Substitutions in a nanobody against an ATP-dependent DNA helicase

The target was an ATP-dependent DNA helicase from Methanosarcina sp. MTP4, possibly a single domain of it.

Target sequence: MNRLHIDPGVFKENAPVNAPVKLTTSEEEILGLIKNDINITYDTIAESLGKNRTTIMRNIKKLKDGDILTRIGSDKTGHWVVTRK

Starting nanobody, numbered sequentially along the chain: QVQLVESGGGLVQAGGSLRLSCAASGFTSRVWRMEWYRQAPGKEREGLAYIYDNGHGTRYADSVKGRFTISRDNAKNTVYLQMNSLKPEDTAVYYCNVLLILGYFDTRNYWGQGTQVTVSA

Predicted structure:
Amino acid sequence: MNRLHIDPGVFKENAPVNAPVKLTTSEEEILGLIKNDINITYDTIAESLGKNRTTIMRNIKKLKDGDILTRIGSDKTGHWVVTRK
Amino acid sequence: QVQLVESGGGLVQAGGSLRLSCAASGFTSRVWRMEWYRQAPGKEREGLAYIYDNGHGTRYADSVKGRFTISRDNAKNTVYLQMNSLKPEDTAVYYCNVLLILGYFDTRNYWGQGTQVTVSA
Repeated sequence: MNRLHIDPGVFKENAPVNAPVKLTTSEEEILGLIKNDINITYDTIAESLGKNRTTIMRNIKKLKDGDILTRIGSDKTGHWVVTRK
Repeated sequence: QVQLVESGGGLVQAGGSLRLSCAASGFTSRVWRMEWYRQAPGKEREGLAYIYDNGHGTRYADSVKGRFTISRDNAKNTVYLQMNSLKPEDTAVYYCNVLLILGYFDTRNYWGQGTQVTVSA
């Protein structure tokens, strides 16, 4: 039972007027991992996907900049929320 | 094509130990997480432990923490569950599960057939 699970995508204050966001295979895999473990670390993501940590950090920054991924709380004690349309 | 084969179940006295194994074959995509579950008669299936493909990120249910240990041999693509200090309430069919993650909307669970564990008083 997940007591801290937050439903993604409940509200969009600014609806996109452009083409839908298309994600790369790596971005899709990262989101899938996070969906199944909202406390997953960068190191675990990197090792699971066979990529270096810097690549994972860059992909996560892109997802955050696109409002697909949000960090709730601190980097140490917080968790991820995914918003997928 | 994909097969998960559990083994190591059986009858054991309370306080005893068993080691379960789950050999996974036929996977062509990265296996992200291997997991153990159990289901006792008349109860819902219960998640017990999981382990990531890098051997880190293990997690245990409170009911088994300290008694059960999950481990993984990636060369054999095999996950283990070491069960110590067994109690009659641990009696159940034990299943392994492989979680394959291909994307946010594409996650797949593969289940073994299960192995019976019976703990006598």

All structures and binding outcomes described here were computed, and none was measured experimentally.

The first variant carried Y52→F/Y104→K, and its predicted target binding was diminished. In the starting binder, Y52 in CDR2 hydrogen-bonded to target D37 and lay against I40 and T44, while Y104 in CDR3 rested on target L31, K35, V82 and R84. Phenylalanine lacks the hydroxyl, and lysine would bring a positive charge near two basic residues. Either could have hurt, but the variant could not be placed reliably on the target. The starting nanobody remained the working design.

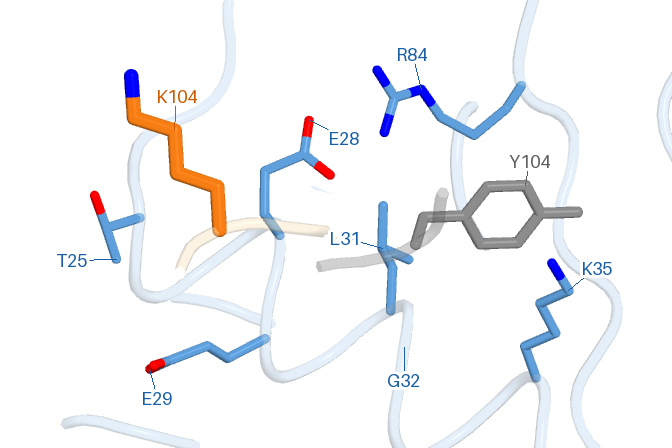
Y104→K overlaid on the earlier pose near target L31, K35 and R84, with the old side chain gray, the new one orange and target residues blue. Here and below, any dashes link polar atoms that lie close in one sampled model; the discussion ignores those that don't recur across predictions.

With F105→E installed in CDR3, the nanobody was predicted to be an inferior binder. F105 had only grazed target R84. Glutamate might have paired with that arginine, but no dependable pose emerged, and so slight an original contact did not explain the loss.

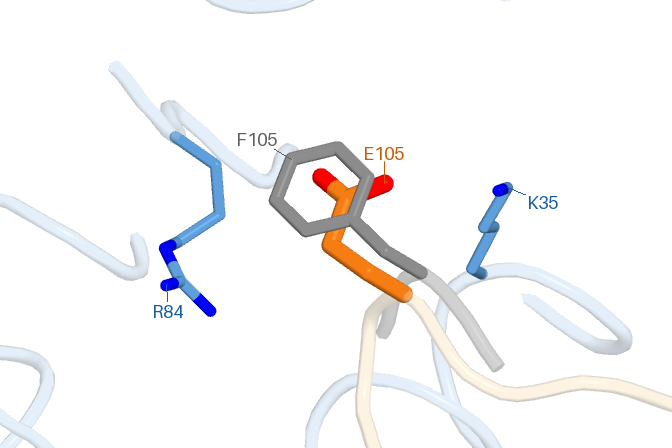
F105→E overlaid on the earlier pose, beside target K35 and R84.

Computed binding strength for the I101→Y/N109→S variant was lower than for the working design. Of these CDR3 residues, I101 sat against target G32, L33 and N36, whereas N109 had no lasting contact. A tyrosine ring may have been too large for that close approach to the helix, although the pose was uncertain and neither substitution was tested alone.

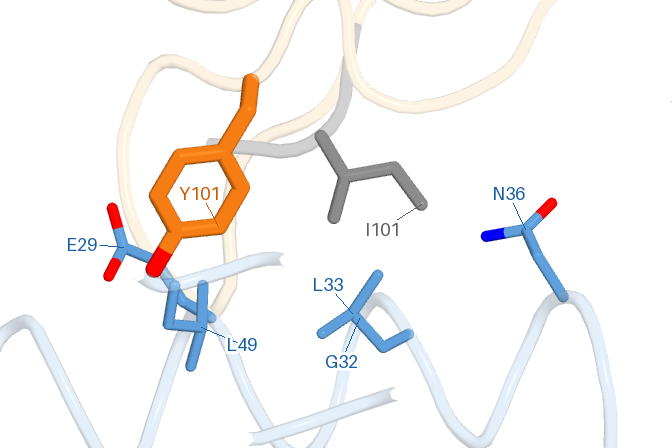
I101→Y overlaid on the earlier pose, near target G32, L33 and N36.

The D53→N/N54→K variant was modelled as a far stronger binder than the working design. In CDR2, D53 had hydrogen-bonded to target S48, and N53 now bonded to that residue's backbone. K54 lay against target E47, without the hydrogen bond N54 had made. The pose shifted, giving binder R30 a salt bridge to target E29 and bringing binder V31 against the same glutamate, while binder W32 and I101 lost contact with target L33 and N36, respectively.

Removing a negative charge and adding a positive one plausibly suited the surface around target E47, though the credit could not be divided between them. Both substitutions were carried forward in the working design.

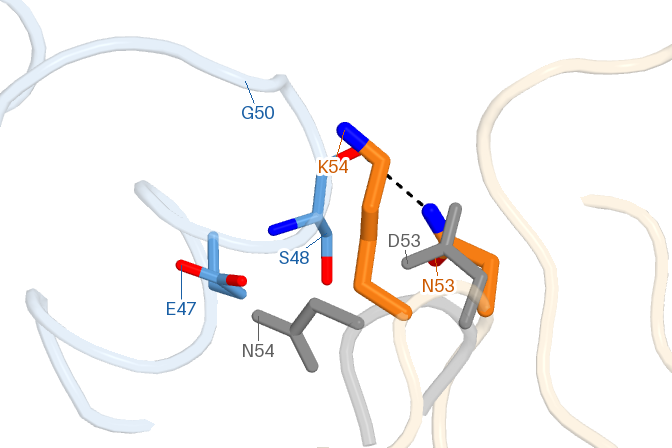
D53→N/N54→K near target E47, S48 and G50, with the old binder overlaid on the new pose.

In variant Y104→Q, predicted binding was greatly diminished. Glutamine kept the backbone hydrogen bonds to target E28, added a side-chain bond to it, and still touched L31 and K35. However, the tyrosine's packing against target V82 and R84 disappeared, as did hydrogen bonds to E13 and K35. The broad aromatic ring probably spanned this patch in a way that a slimmer, polar side chain could not.

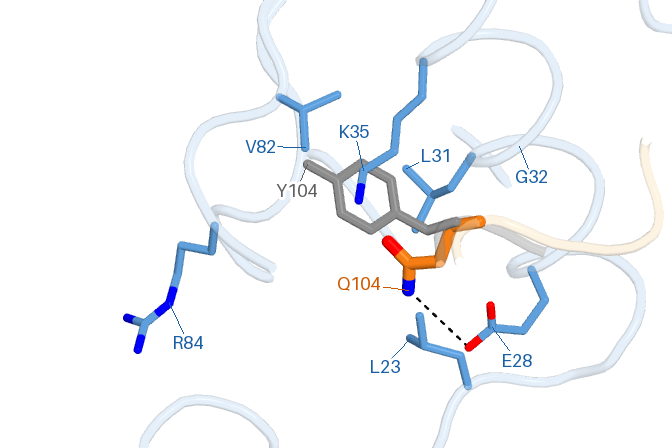
Y104→Q among target E28, L31, K35, V82 and R84.

With L102→G/T107→S in CDR3, the nanobody was expected to be an inferior binder. Position 102 only brushed target E28 and E29 before and after, with glycine also nearing G32, and S107 gave up a faint contact with target N36. In CDR1, R30 lost packing against target E29, and binder V31 against target S48 and L49. The smaller residues may have loosened CDR3 and altered how the whole binder sat.

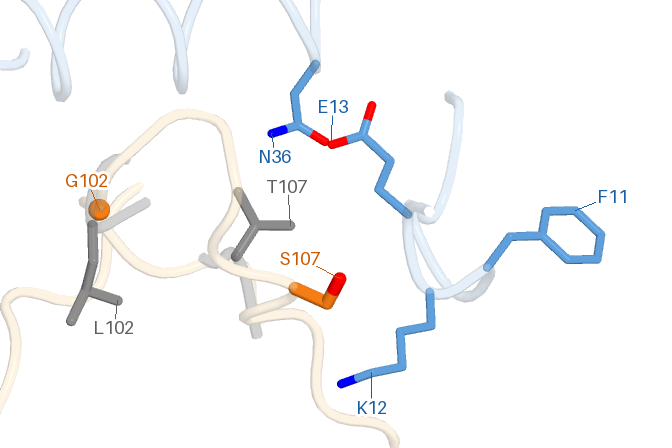
L102→G/T107→S with target F11, K12, E13 and N36.

Predicted binding strength for the Y52→S/Y104→W variant was far lower than for the working design. Binder Y52 had covered target L33, I40 and T44 while bonding to D37, a reach that serine lacks. Tryptophan kept position 104 aromatic but changed its size and hydrogen-bonding geometry. No reliable pose was obtained, and the two effects could not be separated.

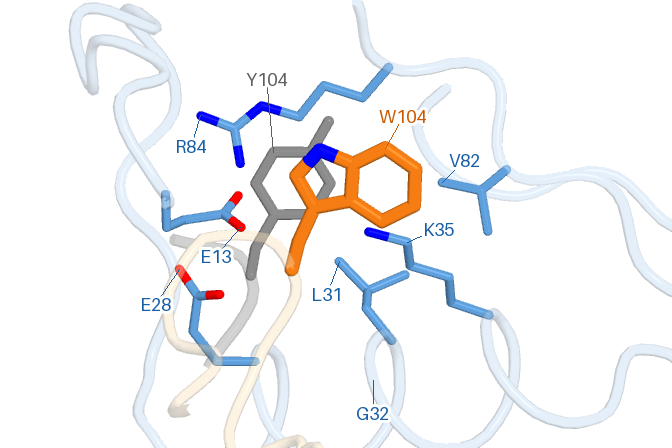
Y104→W with target E13, L31, K35, V82 and R84.

The G47→M variant was about equal to the working design in computed binding and was not kept. This framework glycine had lain at the fringe of target L4 and I6, and methionine made no steady contact. The salt bridge from binder R33 to target D37 also disappeared, suggesting that it was dispensable.

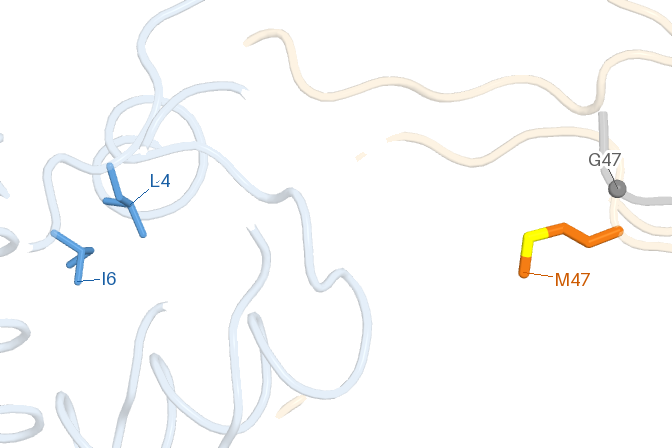
G47→M near target L4 and I6.

Variant K54→N/I101→P showed sharply diminished binding in the prediction. The restored N54 hydrogen-bonded to target T44 and touched E47, and P101 still met target G32 and L33. Yet the pose moved, and binder V31 left target E29 and L33. New contacts, including a hydrogen bond from binder T107 to target N36, did not compensate. Losing the positive charge, constraining the CDR3 backbone with proline, or both could have been responsible.

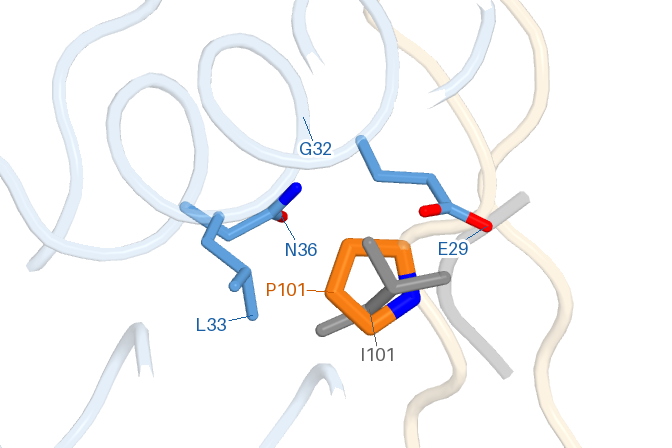
I101→P beside target E29, G32, L33 and N36.

With Y52→K installed, the nanobody was predicted to be a much inferior binder. Despite its complementary charge, lysine hardly reached target D37, and the packing against target L33, I40 and T44 was gone. The binder shifted, its W32 settling on target L33, N36 and I40 as its V31 withdrew from target E29 and L33. Charge was apparently no replacement for a ring on this partly hydrophobic surface.

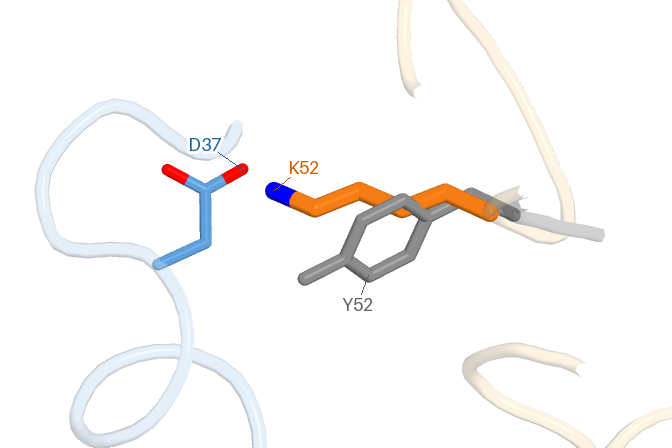
Y52→K near target D37, with the old binder overlaid on the new pose.

Modelled binding strength for the V31→N/G47→F variant fell far below that of the working design. In CDR1, V31 had nestled among target E29, L33, S48 and L49. In a shifted pose, asparagine hydrogen-bonded to E29 and S48 but lost both leucines, while binder F47 found no steady partner. Trading nonpolar packing for polar bonds seemed the likelier cause, since position 47 had tolerated methionine, but phenylalanine was not tested alone.

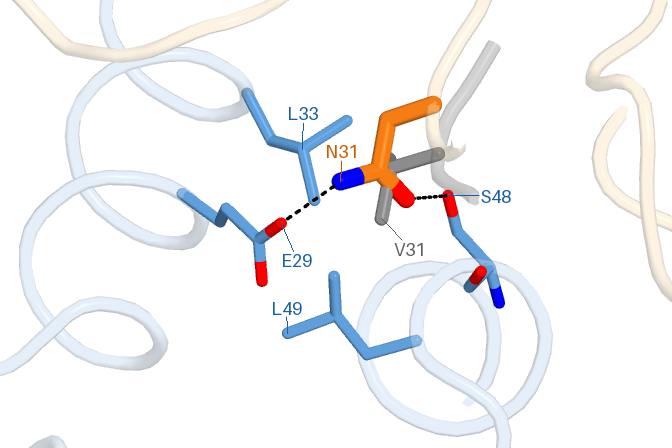
V31→N among target E29, L33, S48 and L49.

The I101→M variant was computed to be a far weaker binder than the working design. Methionine retained target G32 and L33 and added N36, but binder Y104 lost its backbone-to-backbone hydrogen bond with target E28, and binder V31 lost contact with target S48. The compact, branched isoleucine may have seated CDR3 better. A contact gained locally can thus accompany costlier losses elsewhere.

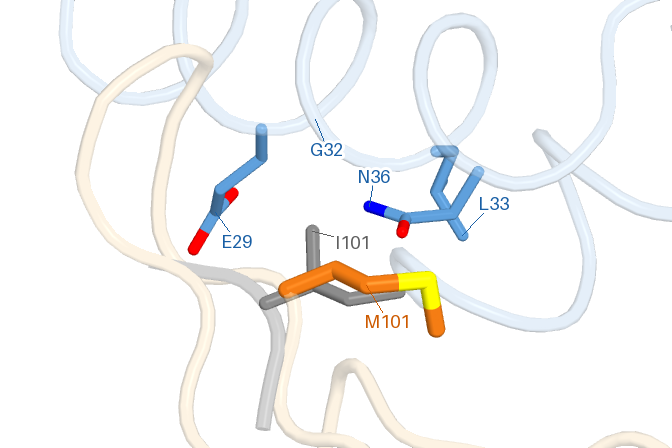
I101→M beside target E29, G32, L33 and N36.

In variant L99→D/G103→V, predicted binding was greatly reduced. Within CDR3, L99 had leaned on target N36, and binder G103 had skimmed target E28, E29 and G32. Aspartate would put a charge in place of a nonpolar contact, and branched valine might crowd the helix or strain the loop. Neither explanation could be checked, because the variant had no trustworthy pose.

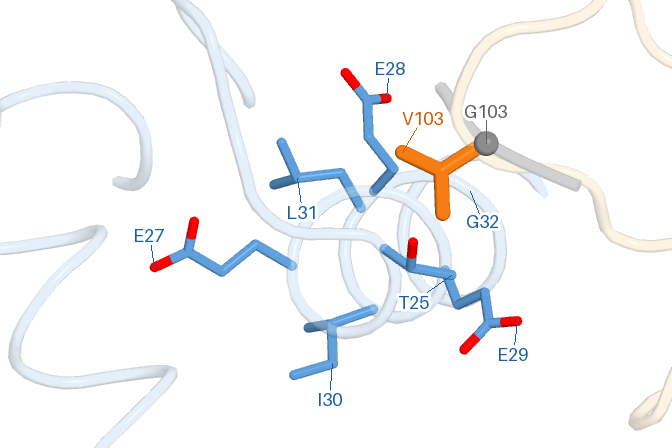
G103→V overlaid on the earlier pose, near target E28, E29 and G32.

With G103→S installed, the nanobody was expected to be a roughly equivalent binder. Serine made fuller contact with target E28, while the contacts of binder V31 with target S48 and binder R33 with target D37 lapsed. Position 103 therefore seemed to accept a small side chain without benefiting from it, and the working design kept glycine.

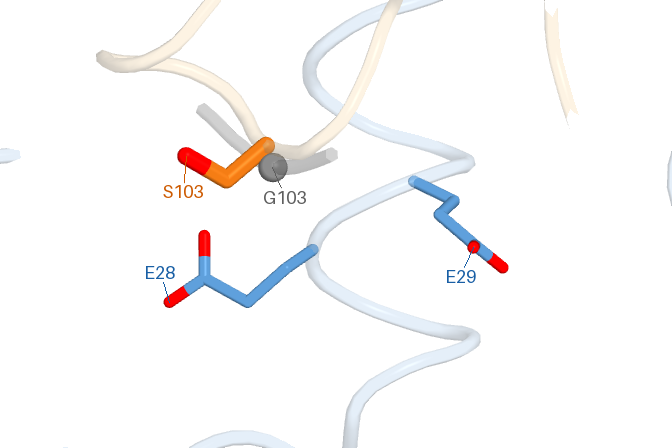
G103→S beside target E28 and E29.

Predicted binding strength for the Y50→H variant was higher than for the working design. In CDR2, Y50 had touched target L4 and hydrogen-bonded to D37, whereas histidine only grazed D37. That aspartate now formed a salt bridge with binder R59 instead of R33, and binder N53 gained a hydrogen bond to target S48, although binder R30 and V31 lost some packing. The benefit was probably indirect, with the smaller ring perhaps making room for R59. H50 joined the working design.

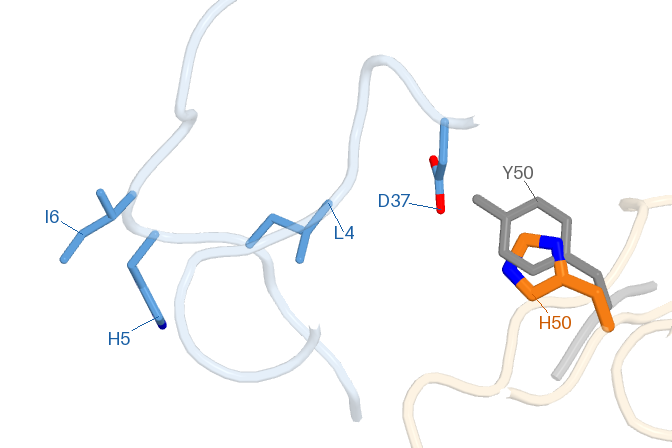
Y50→H with target L4, H5, I6 and D37.

The Y52→I variant was modelled as a far weaker binder than the working design. Isoleucine kept only a glancing contact with target T44, losing L33, I40 and the hydrogen bond to D37. The pose shifted, and binder V31 came away from target E29, L33 and S48. Hydrophobicity alone seemed insufficient without tyrosine's length, flat ring and hydroxyl.

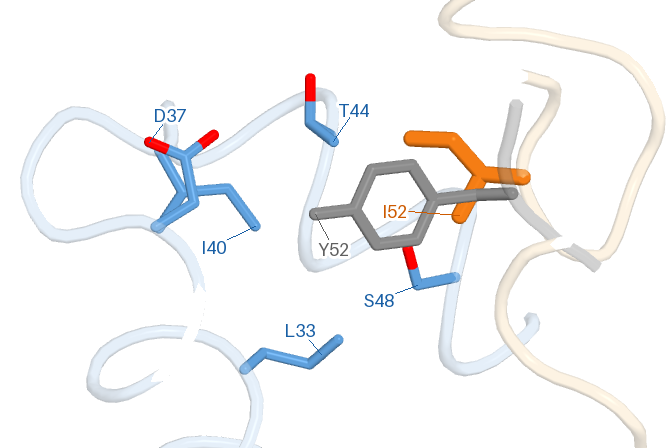
Y52→I with target L33, D37, I40, T44 and S48.

The best design overall carried Y50→H/D53→N/N54→K. It was predicted to bind far better than the starting nanobody, with moderate confidence in the modelled interface.

Final sequence: QVQLVESGGGLVQAGGSLRLSCAASGFTSRVWRMEWYRQAPGKEREGLAHIYNKGHGTRYADSVKGRFTISRDNAKNTVYLQMNSLKPEDTAVYYCNVLLILGYFDTRNYWGQGTQVTVSA

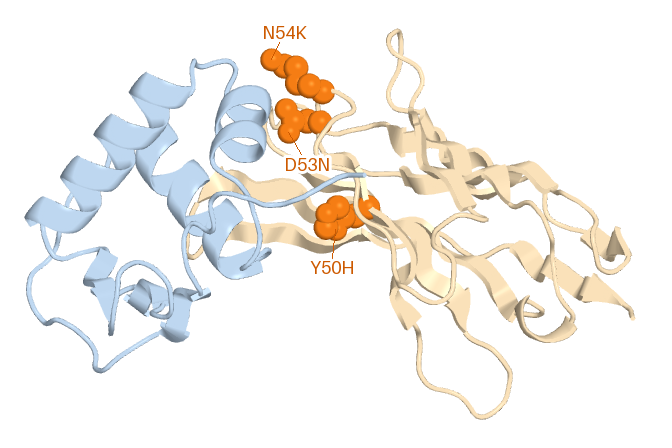
The final complex, with the target pale blue, the binder pale orange and the side chains of Y50→H/D53→N/N54→K as orange spheres.

For this target, the predictions favored a binder built around two tyrosines: Y52, covering target L33, I40 and T44 while bonding to D37, and Y104, spanning target L31, K35, V82 and R84 with its backbone bonded to E28. They also favored compact, branched nonpolar residues against target L33, clearly at binder I101 and probably at V31. Binder F105 was worth retaining, as was L99 on less direct evidence.

Around this core, the preferred chemistry complemented the target's acidic and polar surface. Binder R30, K54 and R59 faced target E29, E47 and D37, respectively, binder N53 and H56 hydrogen-bonded to target S48, and histidine was preferred to tyrosine at binder position 50. The predictions argued against replacing Y52 or Y104, lengthening the side chain at 101, or adding acidic residues to CDR3. Extra hydrogen bonds were generally a poor exchange when they came at the expense of packing in the core.